The binder covered a largely helical surface of a ferritin-like domain-containing protein from Halobacteria, where stretches far apart in the sequence brought nonpolar, polar and charged side chains together. It was an 80-residue minibinder with three helices. All structures and binding outcomes described here were computational estimates, and none was measured.

Target sequence: MSSDLPTLASFVNDFTEEYRIKMENAVEKYFTDEYFDSLGGPLAMMQKQFASQAWREFYIGCLPPARQMTQIYEIGDPYDRDRDLIVGLGEQIRDEVKHAKIYANLSEQVGVPCDLATWTADNYDRLVAKCRLATEWEKPQYIAAGFQVSTEIVAAETSRRMGEYVENDYPEIAKTLFDVTSDEGDHIHCGRLIVKRFATEDDFDFMHEIAEKKYNAALRILESL

Starting binder: EDVTKEDLKKLMDEFIDVAEKAFTEGSLSFESLDPETKEKLKKLFEKIEKAYKYLKDKYGNAEVYNFQQIYIAMIEFLFF

The two are predicted to dock like this:
Amino acid sequence: MSSDLPTLASFVNDFTEEYRIKMENAVEKYFTDEYFDSLGGPLAMMQKQFASQAWREFYIGCLPPARQMTQIYEIGDPYDRDRDLIVGLGEQIRDEVKHAKIYANLSEQVGVPCDLATWTADNYDRLVAKCRLATEWEKPQYIAAGFQVSTEIVAAETSRRMGEYVENDYPEIAKTLFDVTSDEGDHIHCGRLIVKRFATEDDFDFMHEIAEKKYNAALRILESL
Amino acid sequence: EDVTKEDLKKLMDEFIDVAEKAFTEGSLSFESLDPETKEKLKKLFEKIEKAYKYLKDKYGNAEVYNFQQIYIAMIEFLFF
């Protein structure tokens, strides 16, 4: 039995490293110079990307950590043993709102008004909000497999690649984008701690299933760019 | 093959309307949707994907950027 199943510590390390590598390899090819050129170059890329990113941060990024916080209040010890996890999740929620403000301000700076109440029309708002409200995974480690261990790598790579693409022409904007990239590392670490705290051997196969679905979605997104 | 931007918009609106009605009627996630609704959304997505890729090839990324964002969100929805 033990030779066929990793210990919890071994699983946490192997699982998070596997999907870090898989996701980084997949997403490093999303936002190439060629893709950004196809959007019209540095200014045009920023004019298209920043309002969309502000909306995603504001309406999407907060929901997984908020759900995990609720779950920990139900099945954990939020006032003592798990207090640091609650603080970390609170910091992630704050970061997501901070990033939304950063991207909205950047959008205005490059000449595109970003009113989050009215941006992206009904179709975008309805679909994305429904997707995030529809996350019904029962356990915080399942959410971590789908978001902090995987999706946050996409967010980090996106901001880094945009920053690198515009750095020569817009060095102050690039610095801001690199600061966003730095925050994503803390979110990923929080997810690793959640897996370590709550996952059991019975969870391992489903957590792999979740992360593999995210990896396959990333590959499909890459093929559409 | 002669799909227009308006055709793609109609398909995307239908997808969103089907998903929104199901959530209003009590479903809480894609996975909790009844099998008939899941199948309908998957079939709509297949048509949307084909139309999107055709329009992307025809007009280029800059012209279809908003459709691209919706299409990516649909991919994300189908995995959550």

Each variant was built on, and compared with, the working design, meaning the best one so far. Replacements were always in the binder, and the residues named as their contact partners belonged to the target.

The first variant combined Tyr65Phe and Glu76Met in helix 3. Tyr65 had rested on Leu39 and Lys48 and hydrogen-bonded to Gln49 and the Lys48 backbone, while Glu76 had formed a salt bridge with Arg132. The replacements sharply reduced predicted affinity, and no reliable pose emerged. Removing polar groups at both ends of the helix may have left this design poorly anchored.

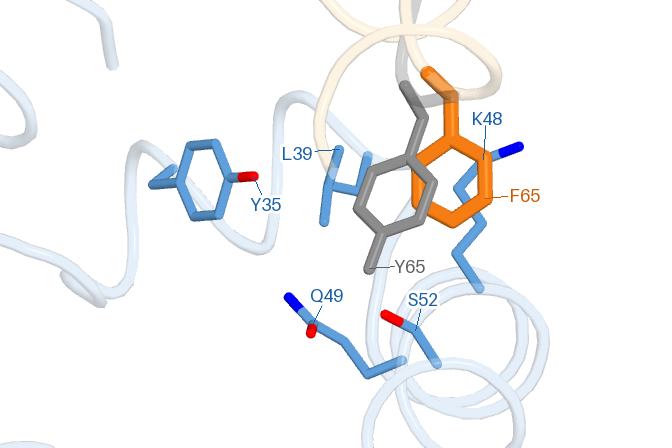
Tyr65Phe near target Leu39, Lys48 and Gln49, with the old side chain gray, the new one orange and target residues blue. These views use one predicted model apiece and draw its polar contacts as dashes; some don't hold up in repeat predictions, and the text doesn't count them.

Ala62Val, Phe67His and Tyr71Phe also lay in helix 3. Ala62 had touched Leu39 and Tyr71 had touched Ser224, while Phe67 had no lasting partner. As a result of these replacements, much predicted affinity was lost. The binder could not be placed with confidence, though a branched valine might have crowded Leu39.

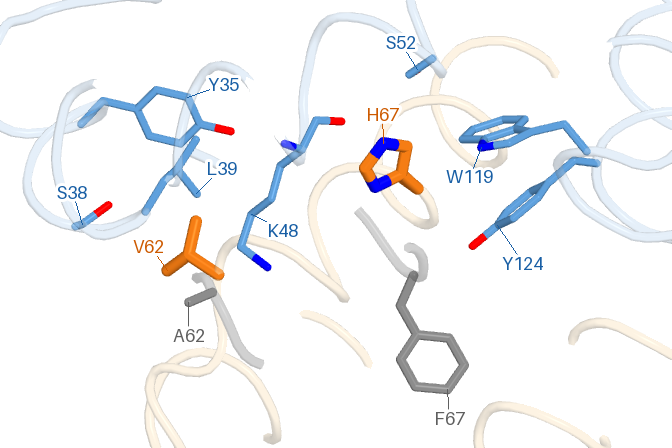
Phe67His and Ala62Val with target Tyr35, Leu39, Trp119 and Tyr124.

Phe23Leu, Leu28Glu and Ile72Phe spanned helix 1, the following loop and helix 3. Phe23 had leaned on Lys130, Leu28 had grazed Leu133, Ala134 and Thr135, and Ile72 had met Ile221. The computed verdict was strongly detrimental, with no dependable pose. A new charge in the loop or a bulky ring against Ile221 could have been responsible.

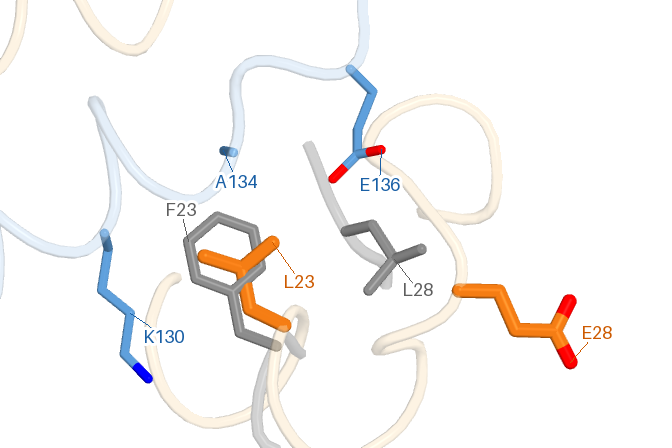
Leu28Glu and Phe23Leu with target Lys130, Ala134 and Glu136.

Leu28Met was paired with Ala62Gln, changing the lightly engaged loop leucine and the alanine against Leu39. This variant was predicted to be a far worse binder than the working design, and its placement was uncertain. Glutamine may have been too long and polar for a spot that had held only a methyl group.

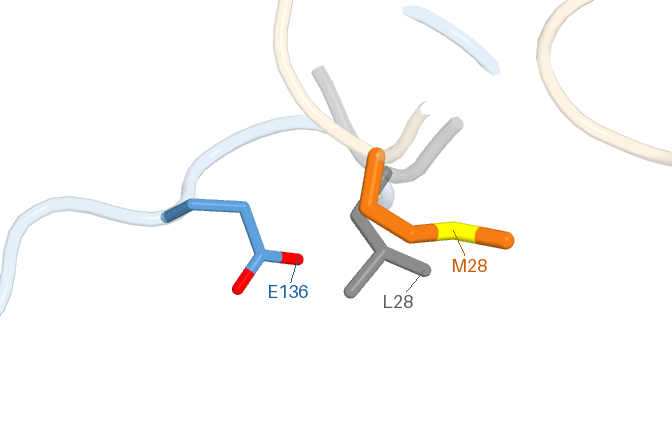
Leu28Met with target Glu136.

Leu28Lys came with Phe45Asn in helix 2, where the phenylalanine had only brushed Arg220. The replacements greatly weakened predicted binding and gave no trustworthy pose. Such marginal contacts did not explain the loss, and the two nonpolar residues may instead have supported the binder's own fold.

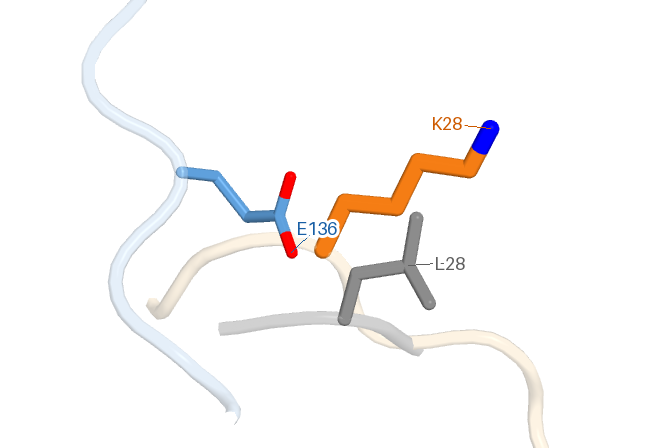
Leu28Lys with target Glu136.

Asp13Leu, Ser29Lys and Tyr71Ser altered a faint helix 1 contact with Asn123, a loop contact with Ala134 and the ring against Ser224. Modelled affinity fell steeply as a result, and the binder found no settled position. Serine could hardly have filled the space left by tyrosine, although that change was not tested alone.

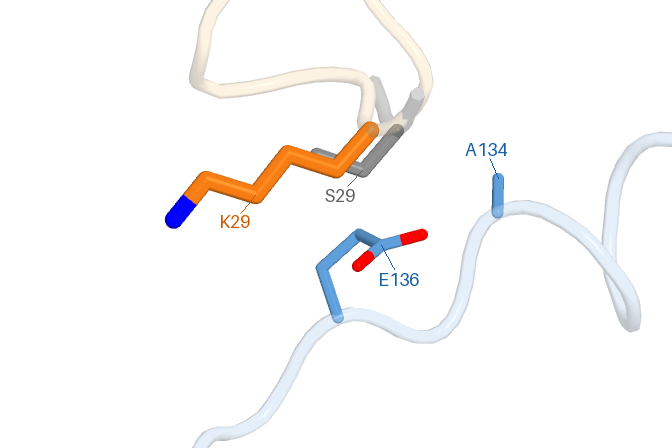
Ser29Lys with target Ala134 and Glu136.

Phe23Leu and Thr24Asp in helix 1 were combined with Ile70Val and Ile72Gln in helix 3. Phe23 had contacted Lys130, Thr24 nothing consistently, Ile70 Tyr124, and Ile72 Ile221. The computed verdict was beneficial, and this became the working design. Leu23 reached Leu127 as well as Lys130, Asp24 formed a salt bridge with Lys130, and Val70 and Gln72 kept their predecessors' partners. Binder Lys56 gained packing on Leu225, while binder Gln68 lost it and binder Tyr52 lost its hydrogen bond to the Ser224 backbone. Pairing an acid with the lysine's charged tip while leucine covered its nonpolar stem plausibly helped, but no single replacement could be credited.

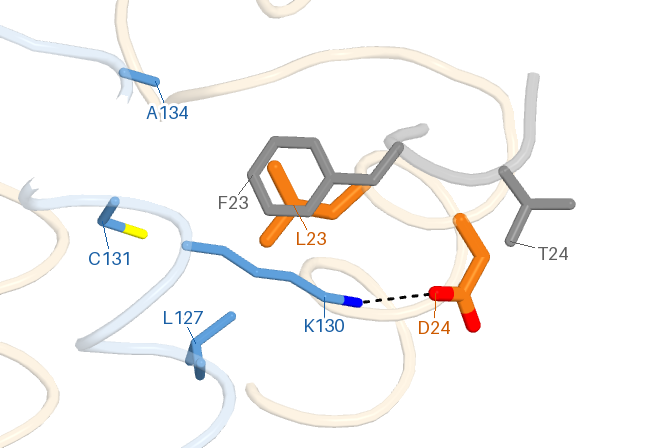
Phe23Leu and Thr24Asp with target Leu127, Lys130, Cys131 and Ala134.

Leu28Met, Glu76Tyr and Phe79Leu followed. In the working design, Leu28 had skimmed Lys130, Cys131 and Ala134, Glu76 had paired with Arg56 and touched Val128, and Phe79 had lain against Arg220. This variant was expected to bind worse than the working design. It adopted a different pose, with Met28 against Trp55, Ala121 and Arg126 and hydrogen-bonded through its backbone to Trp55. Tyr76 met Ile93 and Val97, and Leu79 had no steady partner. The new contacts apparently did not make up for the arrangement they displaced.

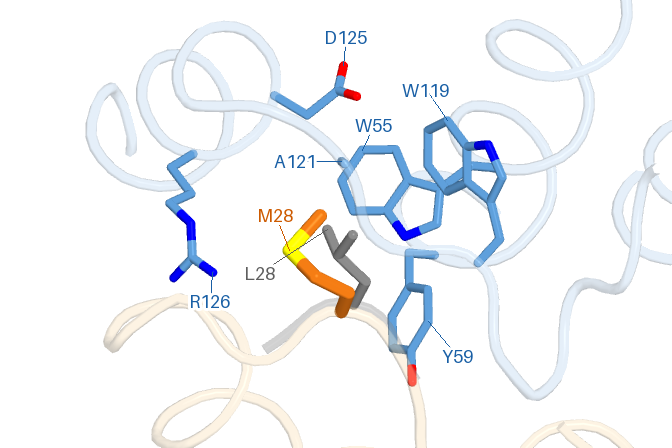
Leu28Met with target Trp55, Ala121 and Arg126.

Ala19Gly, Asp24Glu, Ala73Gly and Phe79Arg changed residues that had met Leu127, Lys130, Tyr124 and Arg220, respectively. The replacements cut predicted affinity severely, leaving no credible pose. Glycine tends to destabilize helices and offers no side chain for packing, and the new arginine may have been repelled by target Arg220.

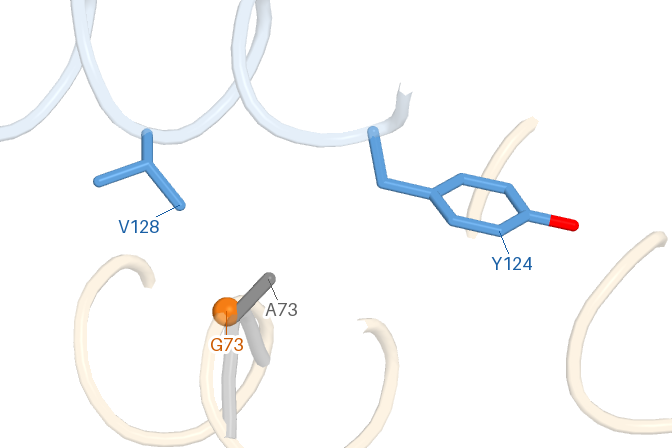
Ala73Gly with target Tyr124 and Val128.

Asn61Tyr and Tyr65Lys lay at the start of helix 3. Asn61 had nestled against Tyr35 and Ser38, hydrogen-bonding to the serine, and Tyr65 had covered Leu39 and Lys48 and bonded to the latter's backbone. A great deal of predicted affinity was lost as a result, and the pose was unresolved. Tyrosine may have been too large for the asparagine's niche, while lysine would have brought a like charge near target Lys48.

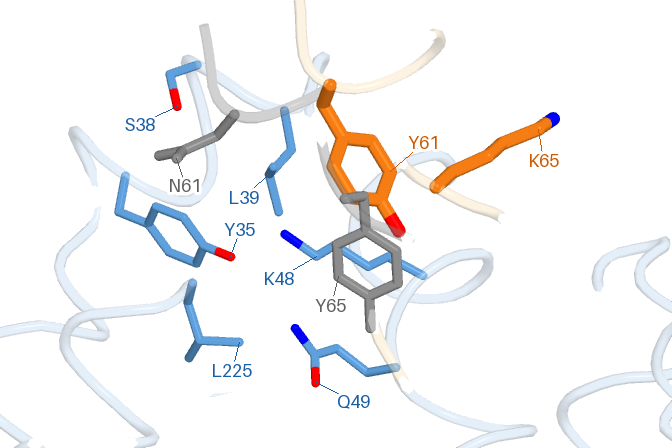
Asn61Tyr and Tyr65Lys with target Tyr35, Ser38, Leu39 and Lys48.

Phe45Gln and Glu76His replaced the ring that had grazed Arg220 and the acid that had engaged Arg56 and Val128. The modelled effect was highly detrimental, with no convincing pose. Histidine could not have kept the salt bridge and may have fitted poorly, or a polar residue at binder position 45 may have disturbed the fold.

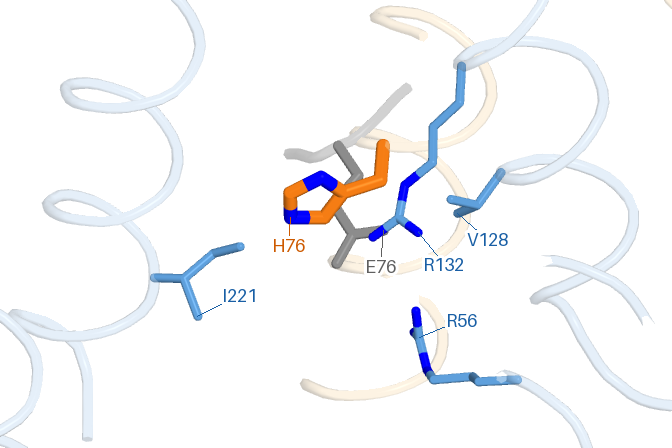
Glu76His with target Arg56, Val128, Arg132 and Ile221.

Glu49Leu removed the helix 2 acid that had formed a salt bridge with Arg220, and Tyr65Phe removed the hydroxyl from the ring on Leu39 and Lys48. The variant was predicted to bind much worse than the working design and could not be positioned reliably. Leaving the arginine without its countercharge was a plausible cause.

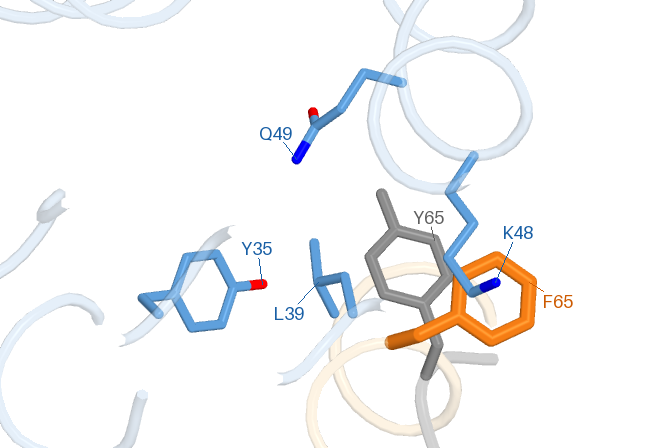
Tyr65Phe with target Tyr35, Leu39, Lys48 and Gln49.

Lys53Phe in helix 2 was combined with Tyr65Phe and Glu76Met. Lys53 had made no persistent contact, Tyr65 had engaged Leu39 and Lys48, and Glu76 had engaged Arg56 and Val128. The replacements enhanced predicted affinity and were carried forward. Phe53 settled on Ser224, Phe65 gave up its hydrogen bond but packed against Leu39, Lys48 and Gln49, and Met76 lay along Arg56. Binder Tyr52 now packed on Ser224, and both it and binder Gln68 hydrogen-bonded to that residue's backbone. Tyr65Phe and Glu76Met had fared badly in the starting design, so their effect seemed to depend on Phe53, the four replacements already adopted, or both.

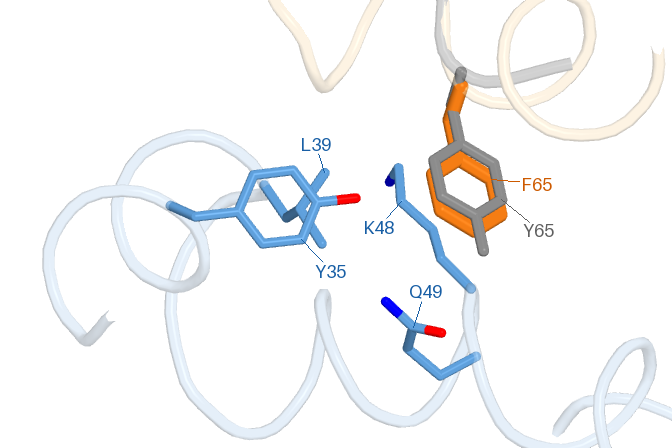
Tyr65Phe with target Tyr35, Leu39, Lys48 and Gln49.

Tyr71Phe, Met74Gln and Met76Phe all fell in helix 3. Tyr71 had rested on Ser224 and Met76 on Arg56, while Met74 had no regular partner. As a result, modelled affinity dropped sharply. The pose shifted, and none of the new side chains held a steady contact. Binder Ile16 left Tyr124, binder Phe65 lost Gln49, and binder Gln69 lost a backbone hydrogen bond to Arg56. A rigid ring at binder position 76 may have fitted badly, consistent with the tyrosine and histidine variants.

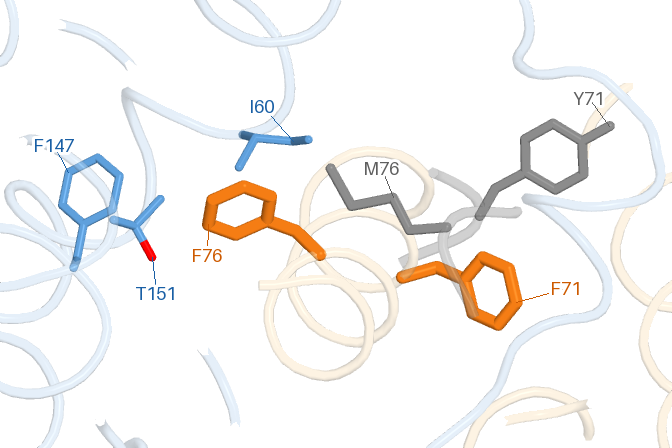
Met76Phe and Tyr71Phe with target Ile60, Phe147 and Thr151.

Gln68Met in helix 3 was paired with Phe80Met at the binder's C-terminus. Gln68 had packed on Tyr35 and Leu225 and hydrogen-bonded to Tyr35 and the Ser224 backbone. Phe80 had touched Leu133, Lys214, Ala217 and Ile221, with a backbone hydrogen bond to Lys214. The computed verdict was beneficial, and both replacements were kept. Met68 packed on Ser224 and Leu225, and Met80 on Lys214 and Ala217. Binder Gln72 gained a hydrogen bond to the Ile221 backbone, while binder Gln69 lost its backbone bond to Arg56. The thinner contacts did not readily explain the gain, though flexible methionines may have let the helix seat better.

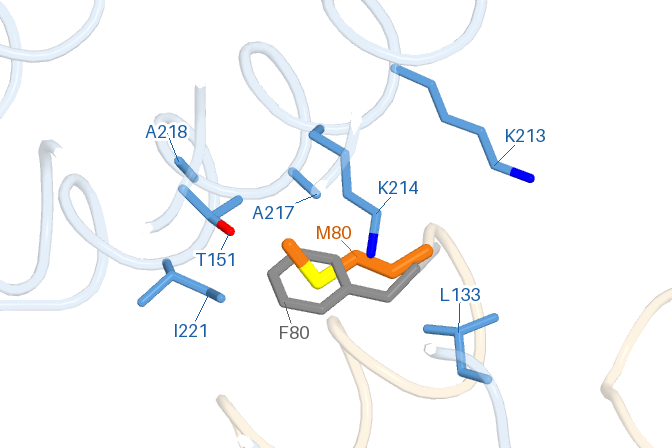
Phe80Met with target Leu133, Lys214, Ala217 and Ile221.

Leu23Tyr, Lys56His, Phe65Glu and Met80Phe were spread across the interface. Leu23 had touched Lys130, and Lys56 had packed on Leu225 and bonded to its backbone. Phe65 had covered Leu39, Lys48 and Gln49, and Met80 had met Lys214 and Ala217. This variant was predicted to be a far worse binder than the working design, with no well-defined pose. Earlier working designs had accommodated Phe80, so likelier causes included a charge against Leu39 and a histidine too short to reach Leu225.

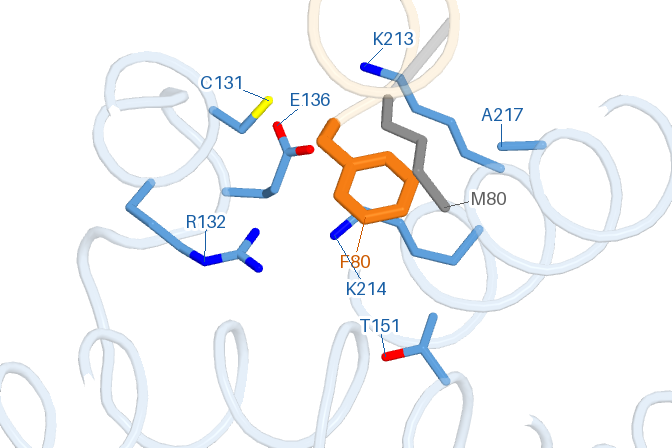
Met80Phe with target Cys131, Arg132, Lys214 and Ala217.

The best design overall carried Phe23Leu, Thr24Asp, Lys53Phe, Tyr65Phe, Gln68Met, Ile70Val, Ile72Gln, Glu76Met and Phe80Met. It was predicted to bind far better than the starting design, with a confidently modelled interface.

Final binder: EDVTKEDLKKLMDEFIDVAEKALDEGSLSFESLDPETKEKLKKLFEKIEKAYFYLKDKYGNAEVFNFMQVYQAMIMFLFM

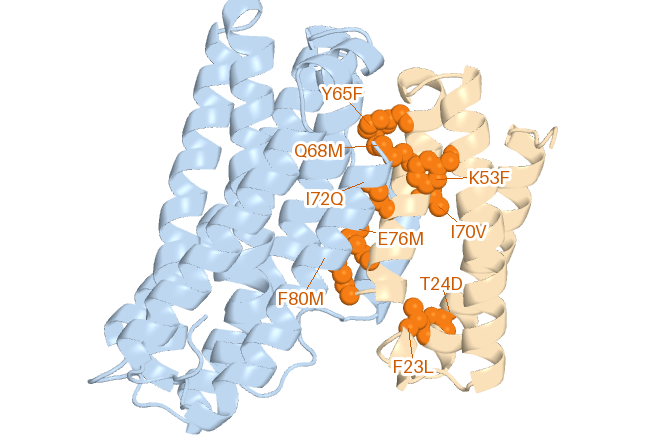
The whole final complex, with the target pale blue, the binder pale orange and side chains that differ from the start as orange spheres.

The predictions favored a nonpolar center edged with charge pairs. Binder Ile16, Leu23, Val70, Met76 and Phe77 covered the target patch of Tyr124, Leu127, Val128, Lys130 and Cys131, while binder Glu20, Asp24 and Glu49 supplied acids for Arg126, Lys130 and Arg220. Along the target's C-terminal stretch from Lys214 to Leu225, the models favored packing by binder Tyr52, Phe53, Met68, Tyr71, Ile75, Phe79 and Met80, with backbone hydrogen bonds from binder Tyr52, Lys56 and Gln72. Around target Ser38, Leu39 and Lys48, they favored a small hydrogen-bonding residue at binder position 61, alanine at 62 and an aromatic ring at 65.

The predictions disfavored variants with a charge at binder position 65, larger residues at 61 or 62, a ring at 76 or glycines in the helices, as well as those that replaced binder Leu28, Phe45, Glu49, Tyr71 or Phe79. Every variant changed several residues, so these preferences applied to combinations and remained inferences for any single position.